# Designing a minibinder against C repressor

The target is C repressor, possibly a single domain of it: MTSQYENIIGMRKKIDAQADHIRRLEIRIHELRTAQAQHSVPEVSGIGRDFAYPRSVVLYLRTEPTDDDLRAIHDGLRSLAAAPGKEGV

The starting design is an 89-residue minibinder: SDLESFEISFDDDGITFKVIEASSNVLTLKATVKEDDGTPIIVVIVVASDSDDPEEMIEEAKERAKEVIEEQKKKKKPRYSLEVLDLDD

Folding the sequences together gives this model.
């Protein structure tokens, strides 16, 4: 019983750490939207999690995303995902 | 130089898939389902992987998009979503 309780707490701490990482990604996405200036950027209507994919985040969009919106998001996320280490510097 | 804008698009299980962007370690796949009411379901998967194997990344994104589309249809989740999926980290 005690070790089961400690396992649950450990999982919550890992989920909380991943949530902080996801929040940083959301902030970066918002900054990229602002840098796109006058283009309509899809408004996020909600954030979802899937417990089967703990390193993922789902953003629900209010409006239909354009391919250009998606390319801008890709480019912004590419620098974070491709960071060495990953980032060890 | 205009020939370098080649797009990769394919159909599978009634879903139209389009590779929006592919770069080192990151790939963005858009899945579109046309419904009879005229409002599409659009699921975007941004896949990050250390393996940098685009065929594997496309397959994983395709499988995940199918799952998300099934959930949207059964639980009436929002029609537009973007999921960031980290395969290795």
């Amino acid at each position: 019983m005690t070790s089961q309780y400690e396992n649950i707490i450990g999982m919550r701490k890992k989920i909380d750490a991943q949530a902080d990482h996801i929040r940083r990604l959301e902030i970066r996405i918002h900054e990229l939207r602002t840098a796109q200036a006058q283009h309509s950027v899809p408004e996020v209507s909600g954030i979802g999690r899937d417990f089967a994919y703990p390193r993922s985040v789902v953003l629900y969009l209010r409006t239909e995303p354009t391919d250009d919106d998606l390319r801008a998001i890709h480019d912004g996320l590419r620098s974070l995902a491709a960071a060495p280490g990953k980032e060890g510097v | 130089s205009d020939l370098e804008s080649f797009e990769i698009s394919f159909d599978d299980d009634g879903i139209t898939f389009k590779v929006i962007e592919a770069s080192s370690n990151v790939l963005t796949l858009k899945a579109t389902v046309k419904e009879d009411d005229g409002t599409p379901i659009i699921v975007v998967i941004v896949v990050a992987s250390d393996s940098d194997d685009p065929e594997e990344m496309i397959e994983e994104a395709k499988e995940r998009a199918k799952e998300v589309i099934e959930e949207q249809k059964k639980k009436k989740k929002p029609r537009y979503s973007l999921e960031v999926l980290d395969l290795d980290d």

The site on the target combines a β-strand, Ser56 to Leu61, with a helix that presents nonpolar Leu70, Ile73 and Leu77 beside polar Asp67, Arg71, His74 and Arg78. Target loops flank the strand, carrying Asp50, Tyr53 and Arg55 at one end and Glu64 and Pro65 at the other. The binder pairs its fifth strand with the target strand through backbone hydrogen bonds and lays its second, third and fourth strands against the helix.

All structures and effects on binding described here are computed predictions, plausible but not measured. Each variant is compared with the parent sequence, meaning the best design up to that point, and every substitution is in the binder.

## The paired strands and their surroundings

The variant E21Q + K77R + V84A is computed to be unfavorable. In the parent sequence, Glu21 rests against target His74, Lys77 grazes target Tyr60, and Val84 pairs its backbone with target Val57. Alanine favors strands less than valine does and may loosen this pairing, but the variant cannot be placed reliably on the target, so the cause remains uncertain.

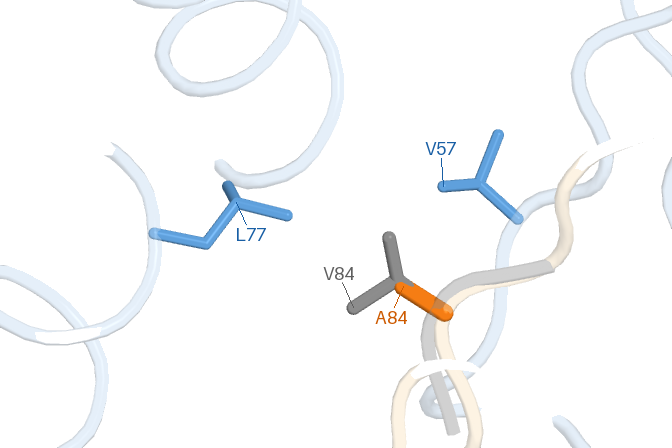
V84A is laid onto the parent pose near target Val57 and Leu77, with the old side chain in gray, the new one in orange and target residues in blue. The close-ups each come from a single predicted structure, whose polar contacts are dashed; the description keeps to bonds found in a majority of the models.

The variant S23D + R64H + E83H is computed to be favorable and becomes the parent sequence. Asp23 keeps the serine's hydrogen bond to target His74 and adds a salt bridge to target Arg78. His64 exchanges the arginine's salt bridge with target Asp50 for a hydrogen bond, while His83 leaves target Ser56 and also bonds to Asp50. Nearby, binder Glu60 replaces Glu67 as the hydrogen-bond partner of target Tyr53, and binder Val84 reaches target Leu77. Adding an acid beside an arginine and removing one near an aspartate plausibly improves the charge match, although no single substitution can be credited.

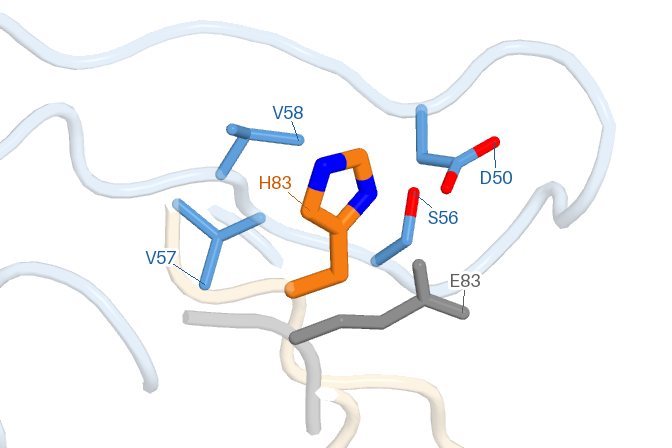
E83H is shown with target Asp50, Ser56, Val57 and Val58.

Combining E21Q + L82G + D88P is computed to be unfavorable. Gln21 gains a hydrogen bond to target Asp75, where glutamate faces a like charge, but the binder adopts a different pose. Gly82 loses the leucine's backbone pairing with target Leu59 and its packing against target Leu59 and Ile73, and Pro88 loses a backbone hydrogen bond to target Arg55. These losses probably outweigh the local gain.

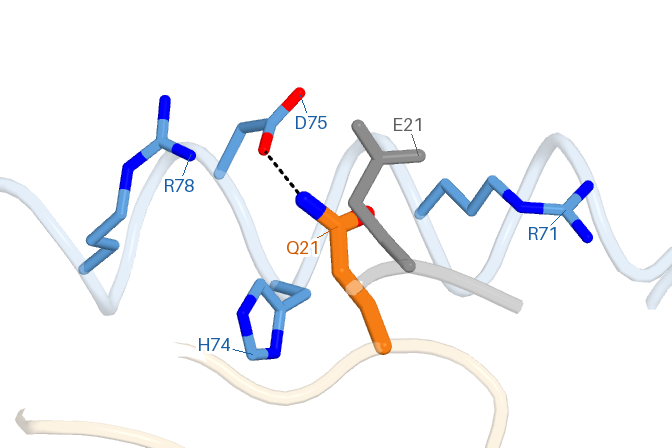
E21Q is shown with target Arg71, His74, Asp75 and Arg78.

For S81E + D89N, the computed effect is unfavorable. Glu81 keeps the serine's contact with target Tyr60 and adds target Val58, while Asn89 gives up marginal contacts with target Lys14 and Arg55. Elsewhere, binder Asp86 loses its salt bridge to target Arg55, and binder Tyr80 leaves target Arg62. Such indirect changes may matter more than those at the substituted positions.

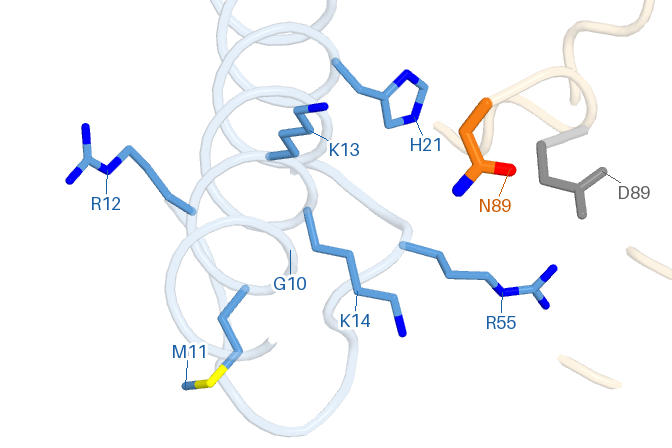
D89N is shown with target Gly10 to Lys14, His21 and Arg55.

## The target helix and the flanking loops

The substitutions I20E + T28H + L87G are computed to be strongly unfavorable, and no dependable pose emerges. In the parent sequence, Ile20 lies across target Asp67, Leu70 and Arg71, Thr28 hydrogen-bonds to target His74, and Leu87 touches target Tyr53. Any of the three could be responsible: glutamate brings charge to a partly nonpolar patch, histidine needs more room than threonine, and glycine has no side chain to pack.

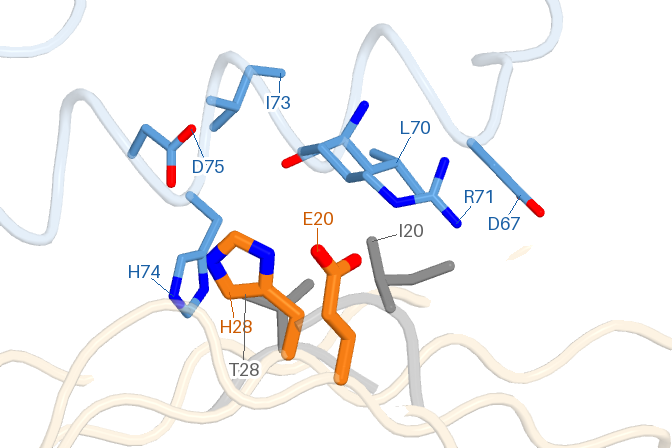
I20E and T28H are laid onto the parent pose beside target Asp67, Leu70, Arg71 and His74.

The variant H64L + S81I + D86Q is computed to be unfavorable. Leu64 still touches target Tyr53 but cannot hydrogen-bond to target Asp50. Gln86 keeps the backbone bond to target Arg55 but lacks the charge for a salt bridge. Ile81 meets target Tyr60 as serine does, so the lost polar interactions, together with a shifted pose, offer the likelier explanation.

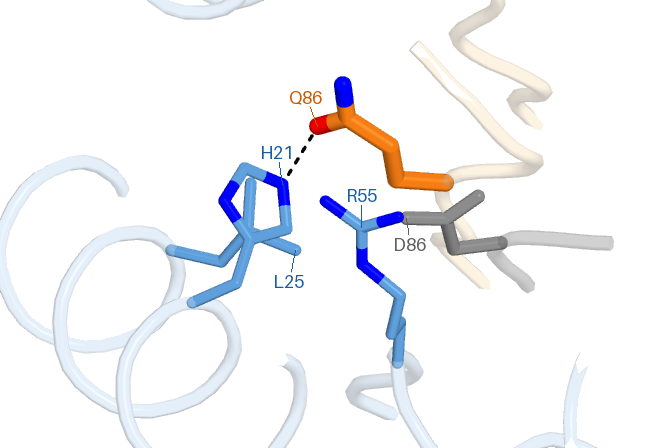
D86Q is shown with target His21, Leu25 and Arg55.

Together, H83Q + D89N are computed to be unfavorable. Asn89 gains a backbone hydrogen bond to target Arg55, but Gln83 settles against target Ser56 and Val58 without the histidine's bond to target Asp50. Binder Glu60 also loses its bond to target Tyr53, and binder Val84 leaves target Leu77. This suggests that His83 helps organize its surroundings, though D89N may also contribute.

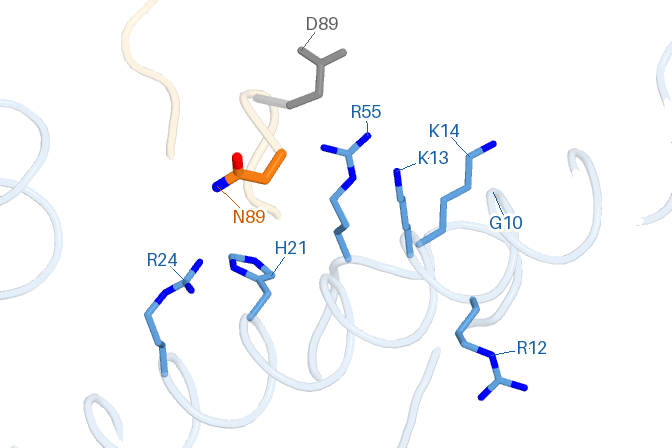
D89N is shown with target Lys14, His21, Arg24 and Arg55, among others.

The variant L27F + I42V + K77H is computed to be roughly neutral, and the parent sequence is retained. Position 27 only brushes target His74 with either side chain, and His77 loses a faint contact with target Tyr60. Val42, one carbon smaller than isoleucine, still covers target Glu64 and Pro65, so the interface changes little.

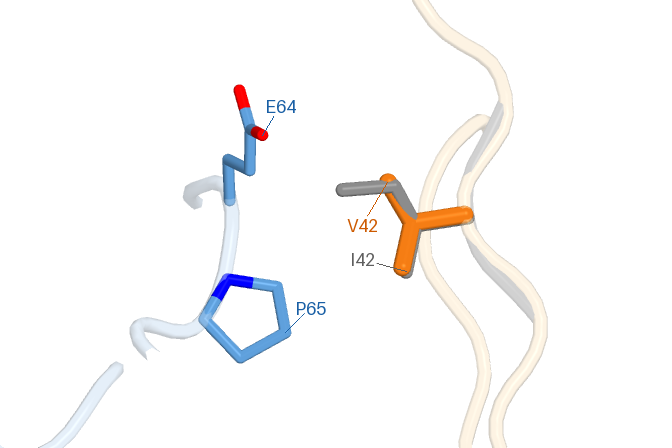
I42V is shown with target Glu64 and Pro65.

The pair P40K + S81Q is computed to be favorable, and both substitutions are carried forward. Proline at position 40 scarcely reaches target Glu64, whereas the long, positive lysine forms a salt bridge with it. Gln81 preserves the contact with target Tyr60. The new charge pair is the most visible explanation, but the two substitutions are not tested separately.

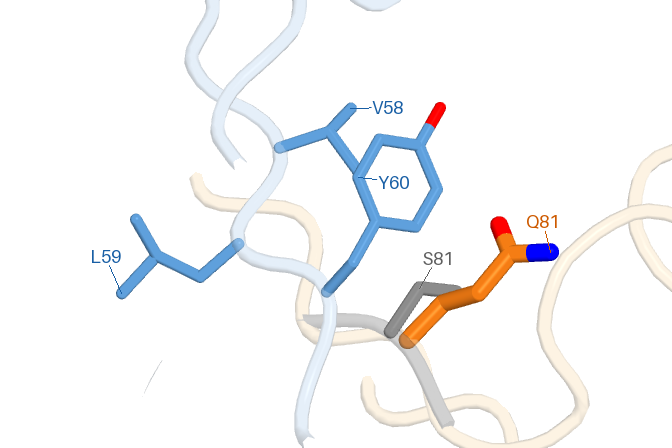
S81Q is shown with target Val58, Leu59 and Tyr60.

## Packing along the fourth and fifth strands

With K40T + L82A, the result is computed to be unfavorable. Thr40 cannot make the salt bridge to target Glu64. Ala82 retains the backbone bond to target Leu59 but loses the leucine's packing against target Leu59 and Ile73. Either loss could matter, and a new hydrogen bond from binder Asp86 to target His21 apparently does not compensate.

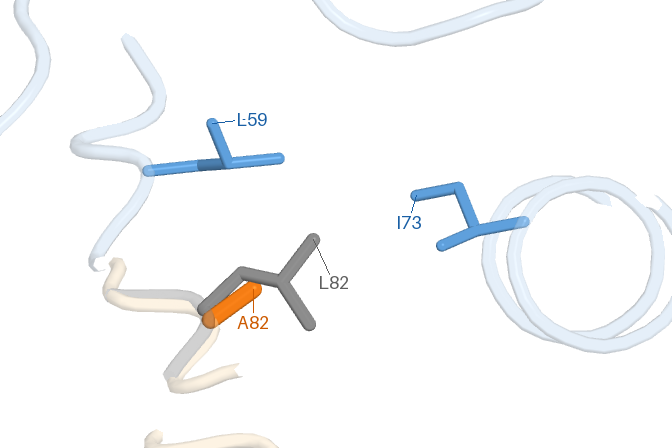
L82A is shown with target Leu59 and Ile73.

The variant I42A + Y80N is computed to be unfavorable. Binder Tyr80 spans target Leu61 through Pro65, whereas asparagine keeps the backbone bond but touches only target Leu61 and Thr63. Ala42 no longer reaches target Pro65. Although binder Lys30 gains a salt bridge to target Glu64, the smaller side chains probably cover too little of this loop.

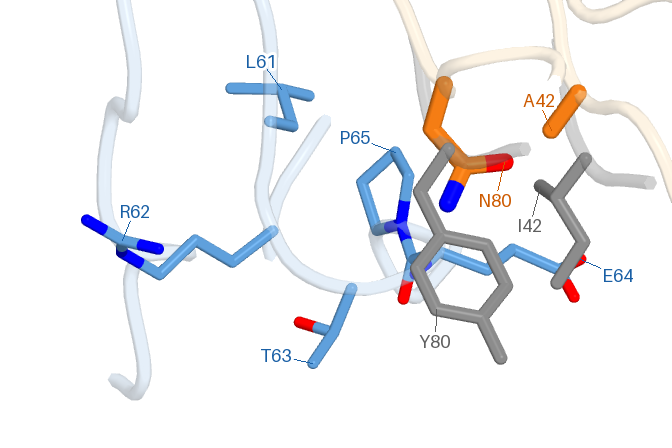
Y80N and I42A are shown with target Leu61 through Pro65.

Introducing I42M + L82E is computed to be strongly unfavorable. Met42 maintains the contacts with target Glu64 and Pro65, but Glu82 has no stable partner. The binder shifts, and its Val44 takes over the backbone pairing with target Leu59. A likely cause is the cost of burying a carboxylate against nonpolar target Leu59 and Ile73.

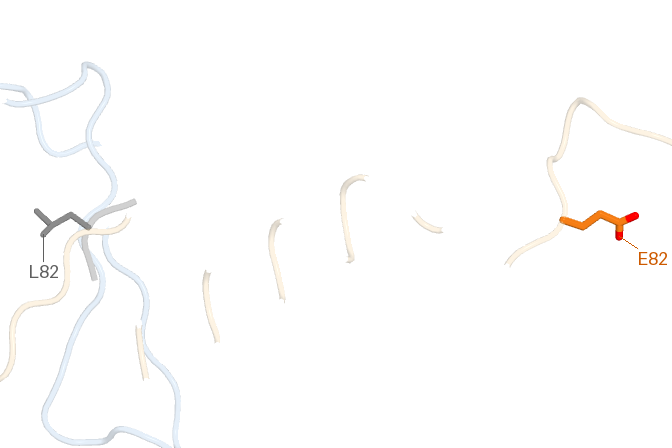
L82E is shown with the parent binder laid onto the variant's pose, where no target residue is near enough to draw.

The pair V44L + D89A is computed to be strongly unfavorable. In the parent sequence, Val44 sits against target Leu70, while Asp89 only skims target Arg55. Leucine is larger than valine and lacks its strand-favoring β-branch, so it may fit poorly. The variant has no trustworthy pose, however, and contacts cannot settle the question.

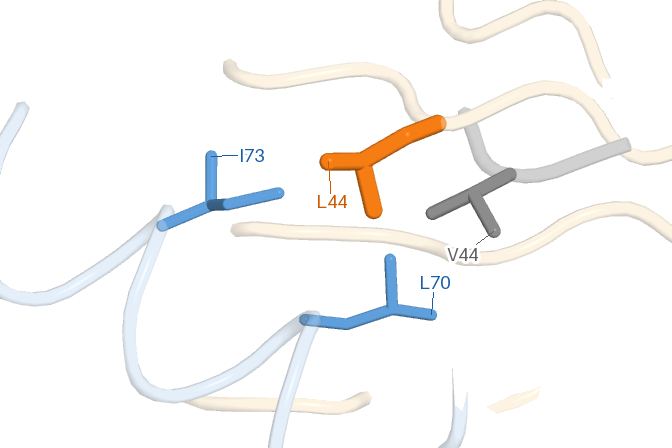
V44L is shown with target Leu70 and Ile73.

## The edges near target His74 and Arg55

The variant E21D + D89E is computed to be strongly unfavorable. Both substitutions conserve charge. Asp21 still touches target His74 and is no longer close to target Asp75, while Glu89 loses a slight contact with target Arg55. The pose shifts and binder His83 loses its bond to target Asp50, but the local contacts do not explain so large an effect.

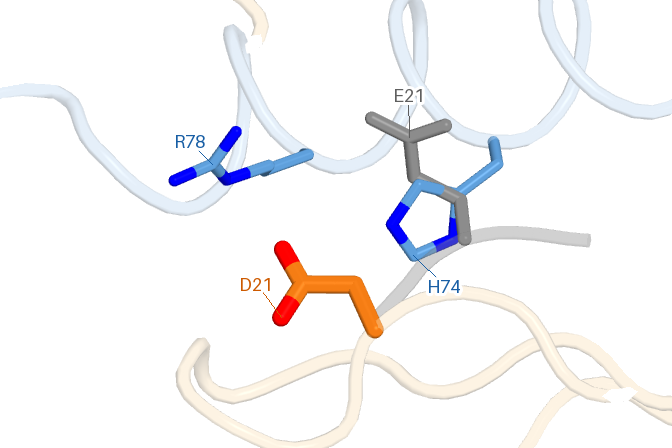
E21D is shown near target His74 and Arg78, with the parent binder laid onto the variant's pose.

The substitutions V26M + L85I are computed to be favorable and enter the parent sequence. Met26 keeps the valine's contacts with target His74 and Arg78 and extends to target Leu77. Ile85 stays against target Tyr53 but leaves target Asp50. Added nonpolar packing from methionine and the strand preference of isoleucine could each help.

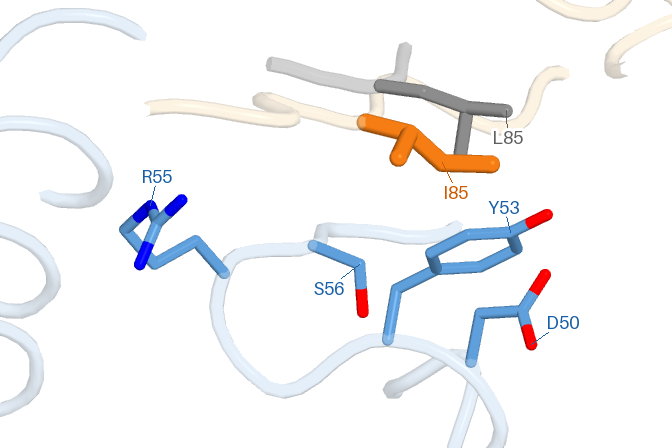
L85I is shown with target Asp50, Tyr53, Arg55 and Ser56.

For I42V + D86F, the outcome is computed to be unfavorable. Val42 keeps its contacts with target Glu64 and Pro65, and Phe86 adds packing against target Arg55 while retaining the backbone bond, so the contacts reveal no clear loss. Because I42V also appears in a neutral variant, D86F is the likelier cause, perhaps because an acid better suits the neighboring arginine.

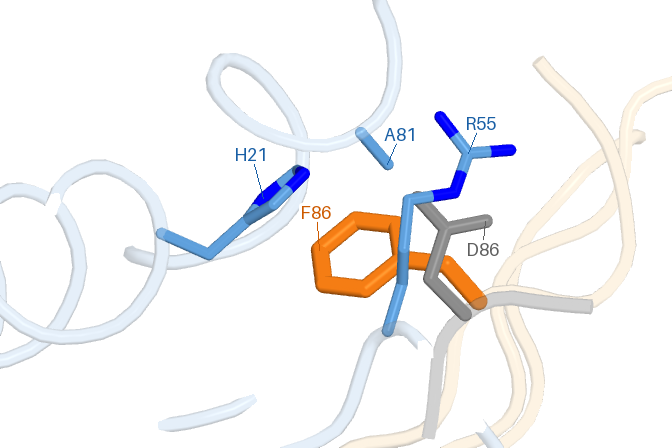
D86F is shown with target His21, Arg55 and Ala81.

## The whole interface

The best design overall carries S23D + V26M + P40K + R64H + S81Q + E83H + L85I: SDLESFEISFDDDGITFKVIEADSNMLTLKATVKEDDGTKIIVVIVVASDSDDPEEMIEEAKEHAKEVIEEQKKKKKPRYQLHVIDLDD

It is computed to be far more favorable than the starting design, and its interface is predicted with confidence.

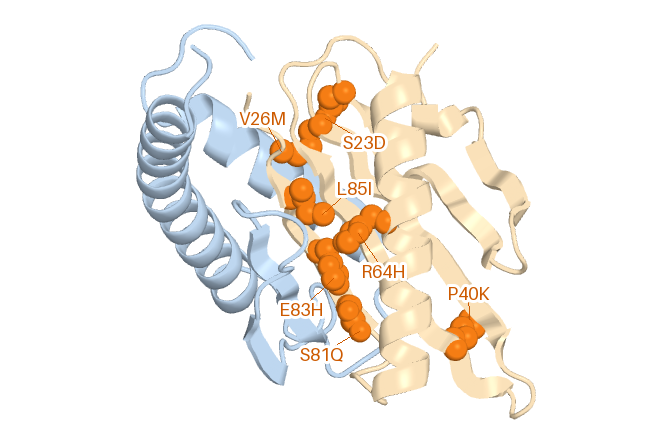
The final complex is shown with the target in pale blue, the binder in pale orange and the side chains that differ from the start as orange spheres.

The predictions favor a binder that pairs with the target strand, using the backbones of its residues 80, 82, 84 and 86 against target Leu61, Leu59, Val57 and Arg55. They also favor well-fitted packing around that pairing: a large aromatic at binder position 80, leucine at 82, isoleucine or perhaps valine at 42, and nonpolar Ile20, Met26, Val44 and Val84 against the target helix.

Around this core, the preferred side chains complement the target's polar groups. Binder Asp23 meets target His74 and Arg78, and a small hydrogen-bonding Thr28 also meets target His74. Binder Lys18 and Lys30 pair with target Asp67, Lys40 with target Glu64, and His64 and His83 with target Asp50, while Asp86 lies beside target Arg55.

The predictions argue against acids at packing positions 20 and 82, smaller side chains at 80, 82 and 84, leucine at 44, and loss of the hydrogen bonds to target Asp50. These preferences are inferred from combined substitutions, and even conservative exchanges at the edge, such as those at 21 and 89, can move the modelled binder.